Engineer: What surface does this nanobody cover, and what are the sequences?

Analyst: It covers several strands and an adjoining helix of the acetolactate synthase 2 small subunit from Gammaproteobacteria. Structures and outcomes are computed rather than measured, each effect coming from a comparison of interface scores for predicted complexes.

Engineer: I number each chain sequentially, with no antibody scheme.

Target: MKQYQLTLQAQWRPEVLERVLRVVRHRGYRVSQLHMTSTTEQICLDFSVLTERPIEALINQLDKLFDVQYVAVKA

Starting binder: EVQLLESGGGLVQAGDSLRLSCAASGRLPNVGARGWFRQAPGKEREFVAAIPRFTDDTYYADSVKGRFTISRDNAKNTVYLQMNSLKPEDTAIYYCAAFKLVVNRYGRLTPRYIYWGQGTQVTVSS

Predicted complex (target, then binder):
Amino acid sequence: MKQYQLTLQAQWRPEVLERVLRVVRHRGYRVSQLHMTSTTEQICLDFSVLTERPIEALINQLDKLFDVQYVAVKA
Amino acid sequence: EVQLLESGGGLVQAGDSLRLSCAASGRLPNVGARGWFRQAPGKEREFVAAIPRFTDDTYYADSVKGRFTISRDNAKNTVYLQMNSLKPEDTAIYYCAAFKLVVNRYGRLTPRYIYWGQGTQVTVSS
């Protein structure tokens, strides 16, 4: 089980946080920590996931979300 | 329609500094990063630096680390590239860009949906 730190930036919409978390849960990744900040137009998520699956698969799915503008795996 | 306008290019001596600016007009939906690419004559356009619009992360090509600094002013919708300790091999057309950005666990950047500026010439004489 490996832990990864992710930063994600997206355009704010009422459902965007739910969509991000649904992708993570549906793909079998476990969120261990989540910090969100938002403005009127943007949402930034810093979150940790625990997984035995490749983290690149999650990044690719998050990248497909229309409102997602930036995704990075942190060291 | 978004437009990116570079300024600040010119001719300088090796060892000098130069600061590039890139102003953006309009809104850039579905892009979360700004950055700089450069193209020397006869070569492919290469990545120089990137900064996400709303985080403090910065990314640099290995060839410019420690010498170049990217920064942003979101109120002016402008990004800057401070280029210090310039070398003749830095001679190129520098393009401002806006793009969606994915960074993998090894630090590899995948820019997507790149909007390009027109470019500004930087020439470094020895």

All replacements are in the binder, and the parent is the best design so far. How does Phe54His/Leu101Met fare?

Analyst: It is far inferior by the score. His54 in CDR2 gains a hydrogen bond to target Gln42 but loses the backbone bond to Gln9. Met101 in CDR3 keeps leucine's contacts, while binder Asp57 and Tyr59 lose their bonds to target Tyr70. Either replacement could be responsible.

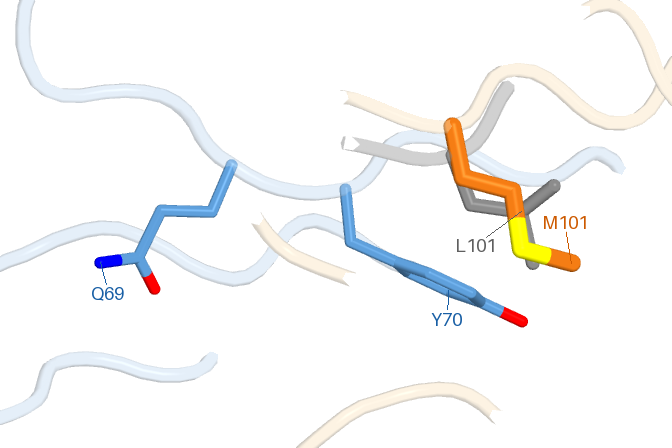
Leu101Met beside target Gln69 and Tyr70, with the old side chain gray, the new orange and target residues blue. In every panel, a dashed line is a polar contact in that particular model; the description keeps to bonds found in a majority of the models.

Engineer: What about Tyr59Phe/Arg105Gln?

Analyst: The score is about level, so the parent stays. Phe59 lacks the hydroxyl that bonds to target Tyr70. Gln105 still rests against target Ile55 and Val73 but gives up the Glu56 salt bridge and Tyr4 hydrogen bond. These polar links appear dispensable.

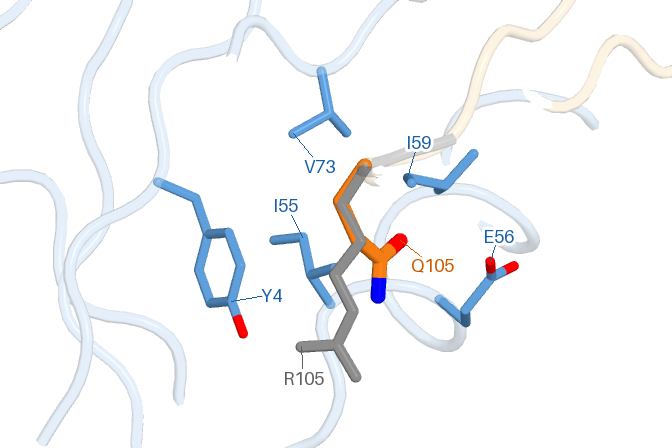
Arg105Gln with target Tyr4, Ile55, Glu56 and Val73.

Engineer: And Pro52Trp/Tyr106Lys?

Analyst: This variant is inferior, and the binder shifts. Trp52 lies against target Tyr70 as proline does, while Lys106 loses tyrosine's faint touch on Glu56. Binder Phe54 leaves target Gln9 for Gln69, perhaps because the bulky indole displaces CDR2.

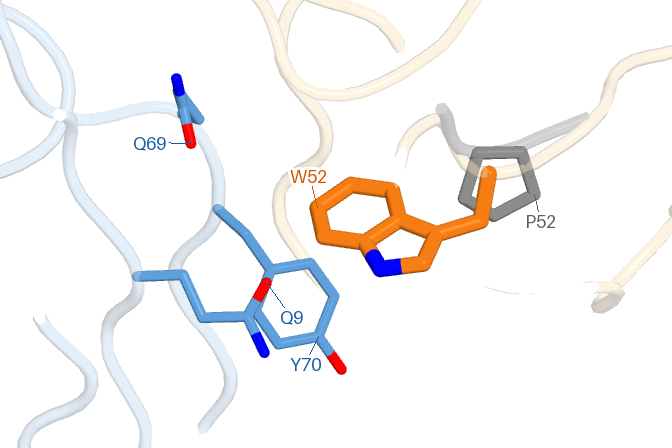
Pro52Trp near target Gln9, Gln69 and Tyr70, with the old binder laid onto the new pose.

Engineer: What does Gly32Ser/Thr55Ile do?

Analyst: It scores as far inferior, with no reliable binding arrangement. In the parent, Gly32 in CDR1 grazes target Gln9 and Gln69, and Thr55 grazes Thr7, Gln9, Cys44 and Tyr70. Both replacements add bulk, so crowding at either site is plausible.

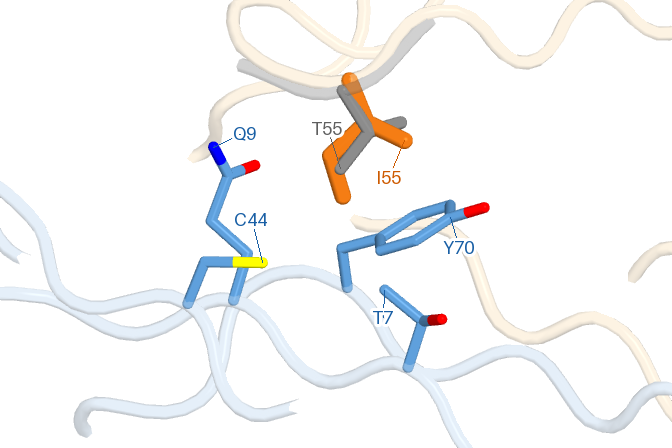
Thr55Ile with target Thr7, Gln9, Cys44 and Tyr70.

Engineer: How about Asp57Leu/Tyr106Trp?

Analyst: By the score, it is inferior. Leucine cannot supply aspartate's salt bridge to target Lys74 or hydrogen bond to Tyr70. Trp106 settles against target Glu56, but binder Arg105 loses packing there. The lost charge pair may matter, though it is not isolated.

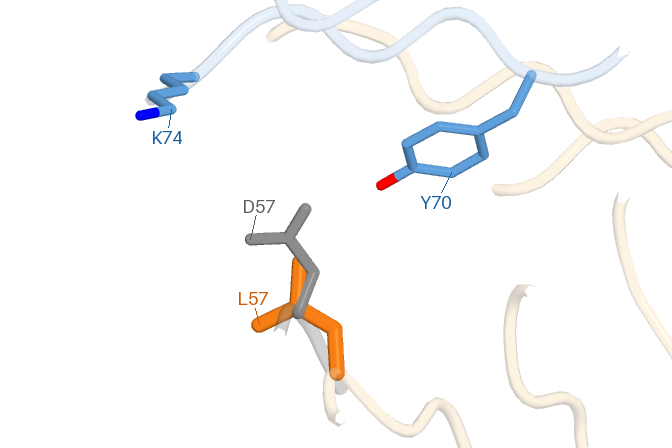
Asp57Leu beside target Tyr70 and Lys74.

Engineer: What comes of Phe54Leu/Val103Trp?

Analyst: The variant is far inferior and cannot be placed with confidence. The parent's Phe54 lies on target Gln9 and Gln42, while Val103 sits on Ala72 and pairs its backbone with Val71 and Val73. Tryptophan may be too large for that strand pairing.

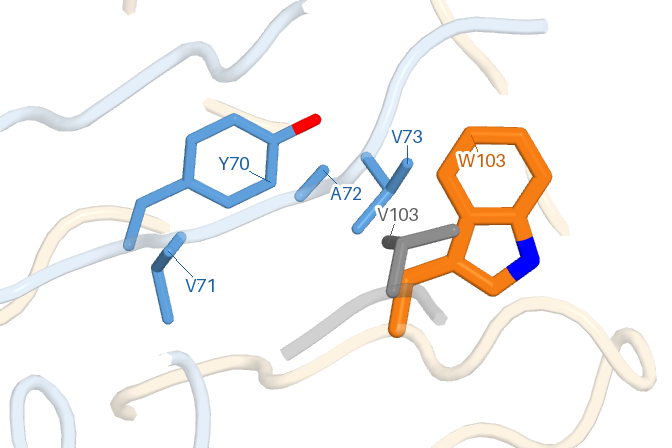
Val103Trp along target Tyr70, Val71, Ala72 and Val73.

Engineer: And Arg53Trp/Thr55Val?

Analyst: It is superior by the score and becomes the parent. Trp53, like arginine, only brushes target Gln9. Val55 turns threonine's glancing contacts into packing against target Thr7, Cys44 and Tyr70. Swapping a hydroxyl for a methyl plausibly suits this partly nonpolar patch without adding bulk, although Trp53 may contribute.

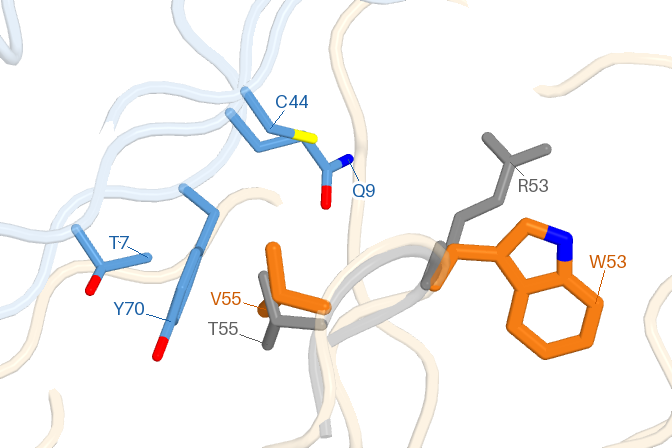
Thr55Val and Arg53Trp with target Thr7, Gln9, Cys44 and Tyr70.

Engineer: How does Phe54Leu/Leu101Val compare?

Analyst: It falls far below the parent by the score. Leu54 retains the contacts with target Gln9 and Gln42, and Val101 those with Gln69, Tyr70 and Val71. Binder Val55 slips off target Cys44 and binder Tyr59 off Tyr70, so the cost may be indirect.

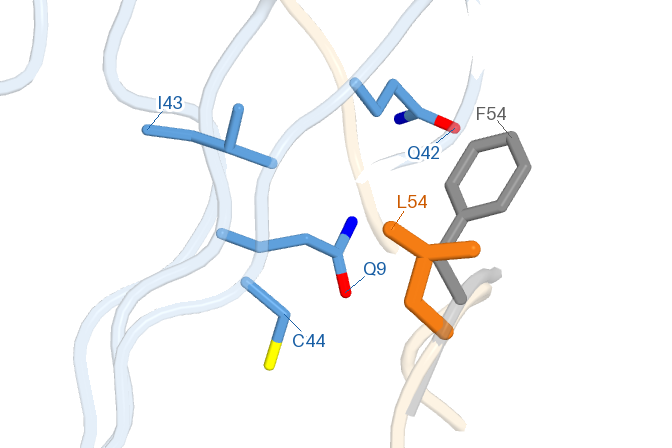
Phe54Leu near target Gln9, Gln42 and Cys44.

Engineer: What about Arg105Ile/Arg112Lys, both in CDR3?

Analyst: The score barely moves, and the parent stands. Ile105 loses the salt bridge to target Glu56 but bonds to it through the backbone and nestles among Tyr4, Ile55, Val73, Lys74 and Ala75. Lys112 preserves the salt bridge to target Asp63. Nonpolar packing may offset the lost charge at 105.

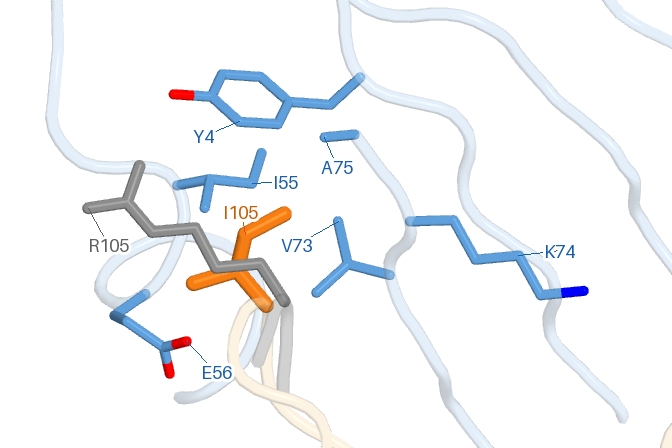
Arg105Ile among target Tyr4, Ile55, Glu56, Val73, Lys74 and Ala75.

Engineer: And Asn30Gly/Arg112Lys?

Analyst: It is comparable by the score and is not kept. Gly30 gives up asparagine's packing on target Phe66, while Lys112 again pairs with Asp63. Either positive side chain seems adequate there.

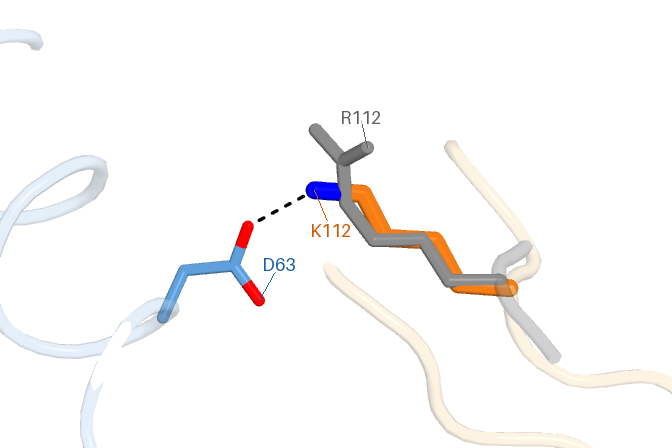
Arg112Lys beside target Asp63.

Engineer: What does Arg27Phe/Arg105Phe give?

Analyst: An essentially unchanged score, leaving the parent in place. Phe27 in CDR1 loses the salt bridge to target Glu41. Phe105 trades the Glu56 salt bridge for a backbone bond and lies against target Tyr4, Val73 and Ala75. Neither arginine looks essential.

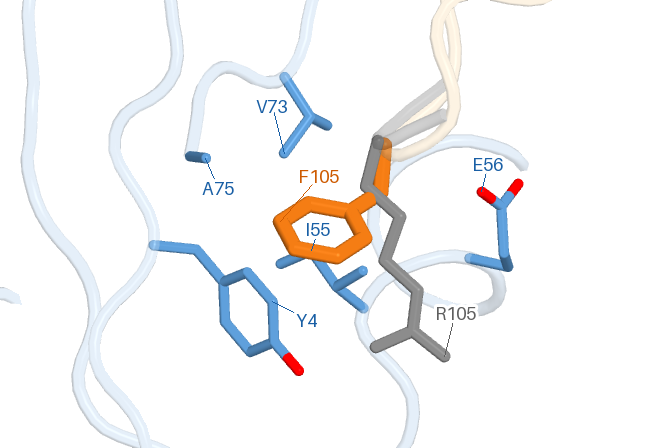
Arg105Phe with target Tyr4, Glu56, Val73 and Ala75.

Engineer: How does Phe54Tyr/Val103Leu do?

Analyst: It is far inferior by the score. Leu103 maintains the strand pairing, but Tyr54 loses the backbone bond to target Gln9, as does binder Gly32. Binder Val55 also leaves target Cys44. The larger side chains may nudge the loops out of place.

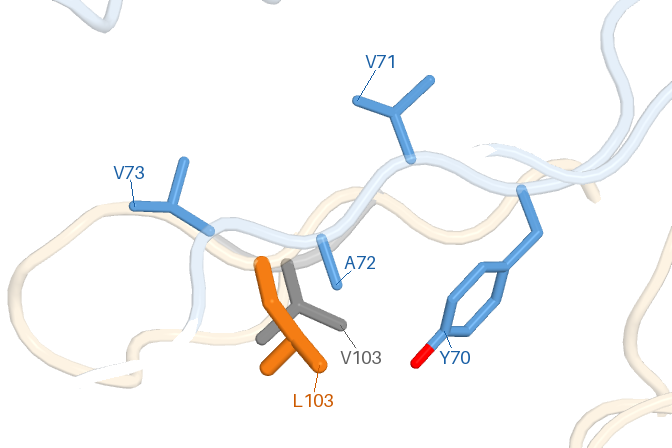
Val103Leu along target Tyr70, Val71, Ala72 and Val73.

Engineer: And Gly32Phe/Phe54Val?

Analyst: The score marks it as inferior. Val54 keeps phenylalanine's contacts and adds target Cys44. Phe32 leans on target Gln69 but loses glycine's backbone bond to Gln9, and binder Arg27 parts from target Glu41. A side chain at 32 may disturb CDR1.

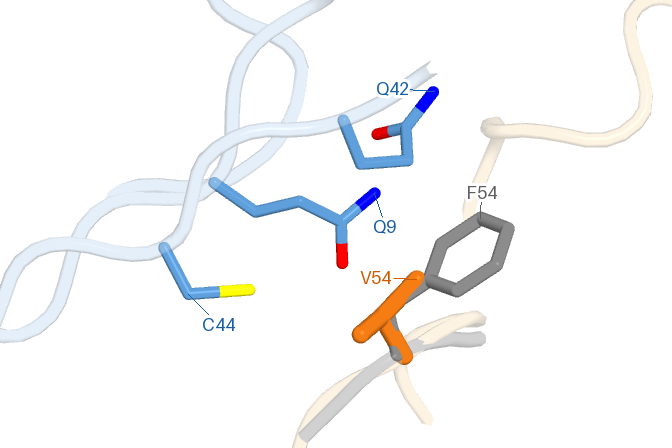
Phe54Val with target Gln9, Gln42 and Cys44.

Engineer: What happens with Lys100Tyr/Arg112Ser?

Analyst: The result is far inferior, with no dependable pose. In the parent, both residues form salt bridges with target Asp63, and Lys100 also bonds to the backbone of Asp63 and Val68. Removing both positive charges probably strips away an anchor.

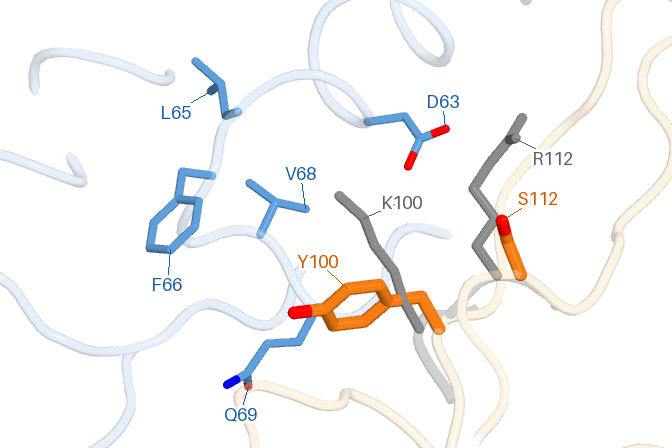
Lys100Tyr and Arg112Ser near target Asp63, Val68 and Gln69, with the variant laid onto the earlier design's pose.

Engineer: How about Val103Met/Arg105Lys?

Analyst: By the score, it is far inferior. Met103 keeps the strand pairing, and Lys105 keeps the salt bridge to target Glu56 but not the Tyr4 bond. Elsewhere, links to target Gln9, Glu41 and Cys44 disappear. Since 105 accepts quite different residues, the longer side chain at 103 is the likelier cause.

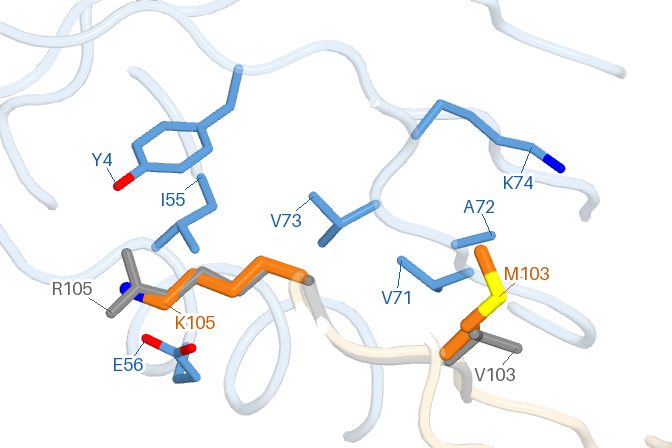
Arg105Lys and Val103Met with target Tyr4, Glu56, Val71, Ala72 and Val73.

Engineer: And Trp53Leu/Leu101Val?

Analyst: This one is inferior to the parent. Leu53 loses tryptophan's light touch on target Gln9, while Val101 keeps leucine's contacts. Binder Gly32 and Phe54 both lose their backbone bonds to Gln9, suggesting that one of the replaced residues helps position the loops.

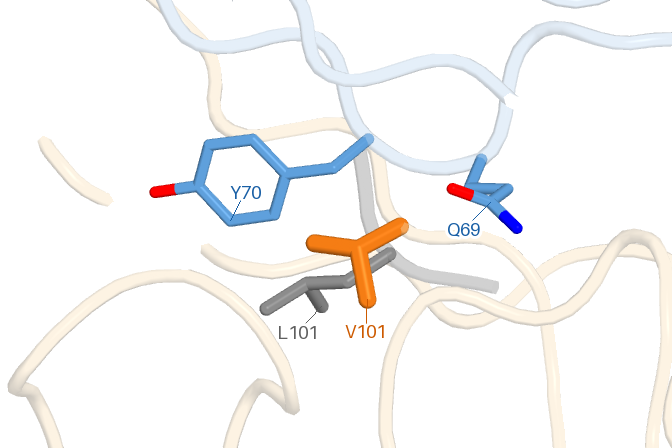
Leu101Val beside target Gln69 and Tyr70.

Engineer: What does Leu28Ala/Phe54Ile do?

Analyst: It scores as superior and is the new parent. Ile54 retains the contacts with target Gln9 and Gln42 and adds Thr39. Ala28 grazes target Gln69, where leucine has no steady contact, and binder Pro29 gains a backbone bond to Gln69. Both loops may seat more closely, but the credit cannot be divided.

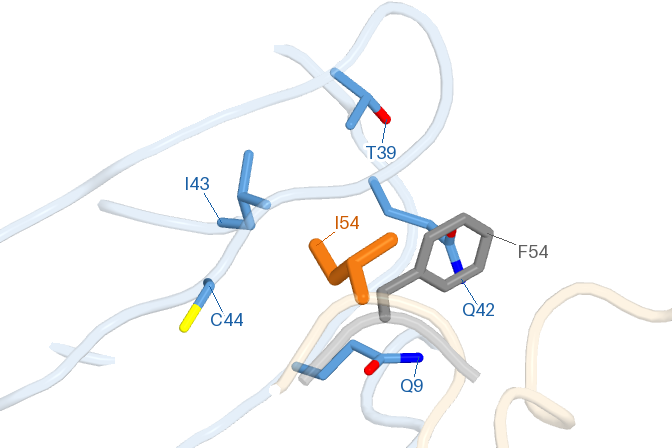
Phe54Ile with target Gln9, Thr39 and Gln42.

Engineer: And Pro29Asp/Pro52Glu?

Analyst: It is far inferior by the score, and its placement is uncertain. The parent's Pro29 rests on target Phe66, and Pro52 on Tyr70. Acidic side chains probably suit those aromatic faces poorly, and losing the prolines may loosen both loops.

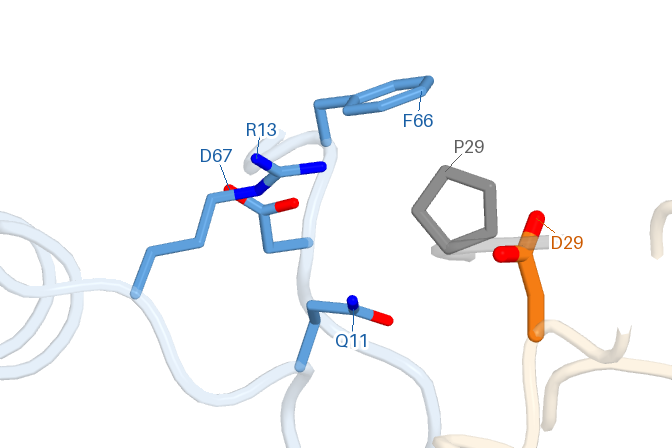
Pro29Asp near target Gln11, Arg13, Phe66 and Asp67, with the variant laid onto the earlier design's pose.

Engineer: Which design is best overall?

Analyst: The one carrying Leu28Ala/Arg53Trp/Phe54Ile/Thr55Val. It is far superior to the start by the score, with a confidently predicted interface.

Final binder: EVQLLESGGGLVQAGDSLRLSCAASGRAPNVGARGWFRQAPGKEREFVAAIPWIVDDTYYADSVKGRFTISRDNAKNTVYLQMNSLKPEDTAIYYCAAFKLVVNRYGRLTPRYIYWGQGTQVTVSS

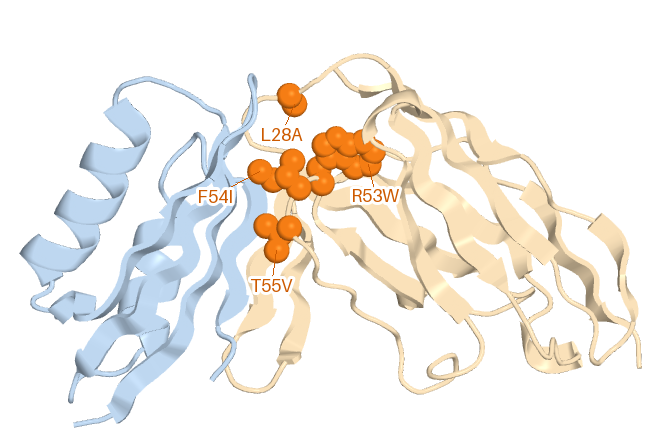
The whole final complex, with the target pale blue, the binder pale orange and side chains differing from the start as orange spheres.

Engineer: So what does this target want from a binder?

Analyst: The predictions favor CDR3 backbone pairing with target Gln69, Val71 and Val73, using leucine at binder 101 and a compact valine at 103. They favor positive charge facing target Asp63, from Lys100 and either arginine or lysine at 112.

In CDR2, they favor Trp53, Ile54 and Val55 over the target strands around Gln9 and Cys44, with Asp57 facing target Lys74. The fit at 54 looks specific, since variants with leucine or valine there are inferior. In CDR1, they favor small residues at 28 and 32, while binder positions 27, 30, 59 and 105 look tolerant.

They disfavor extra bulk at 32 or 103, acids replacing the prolines at 29 and 52, and removing both charges beside target Asp63. Because the replacements come in pairs, each single-position preference remains an inference.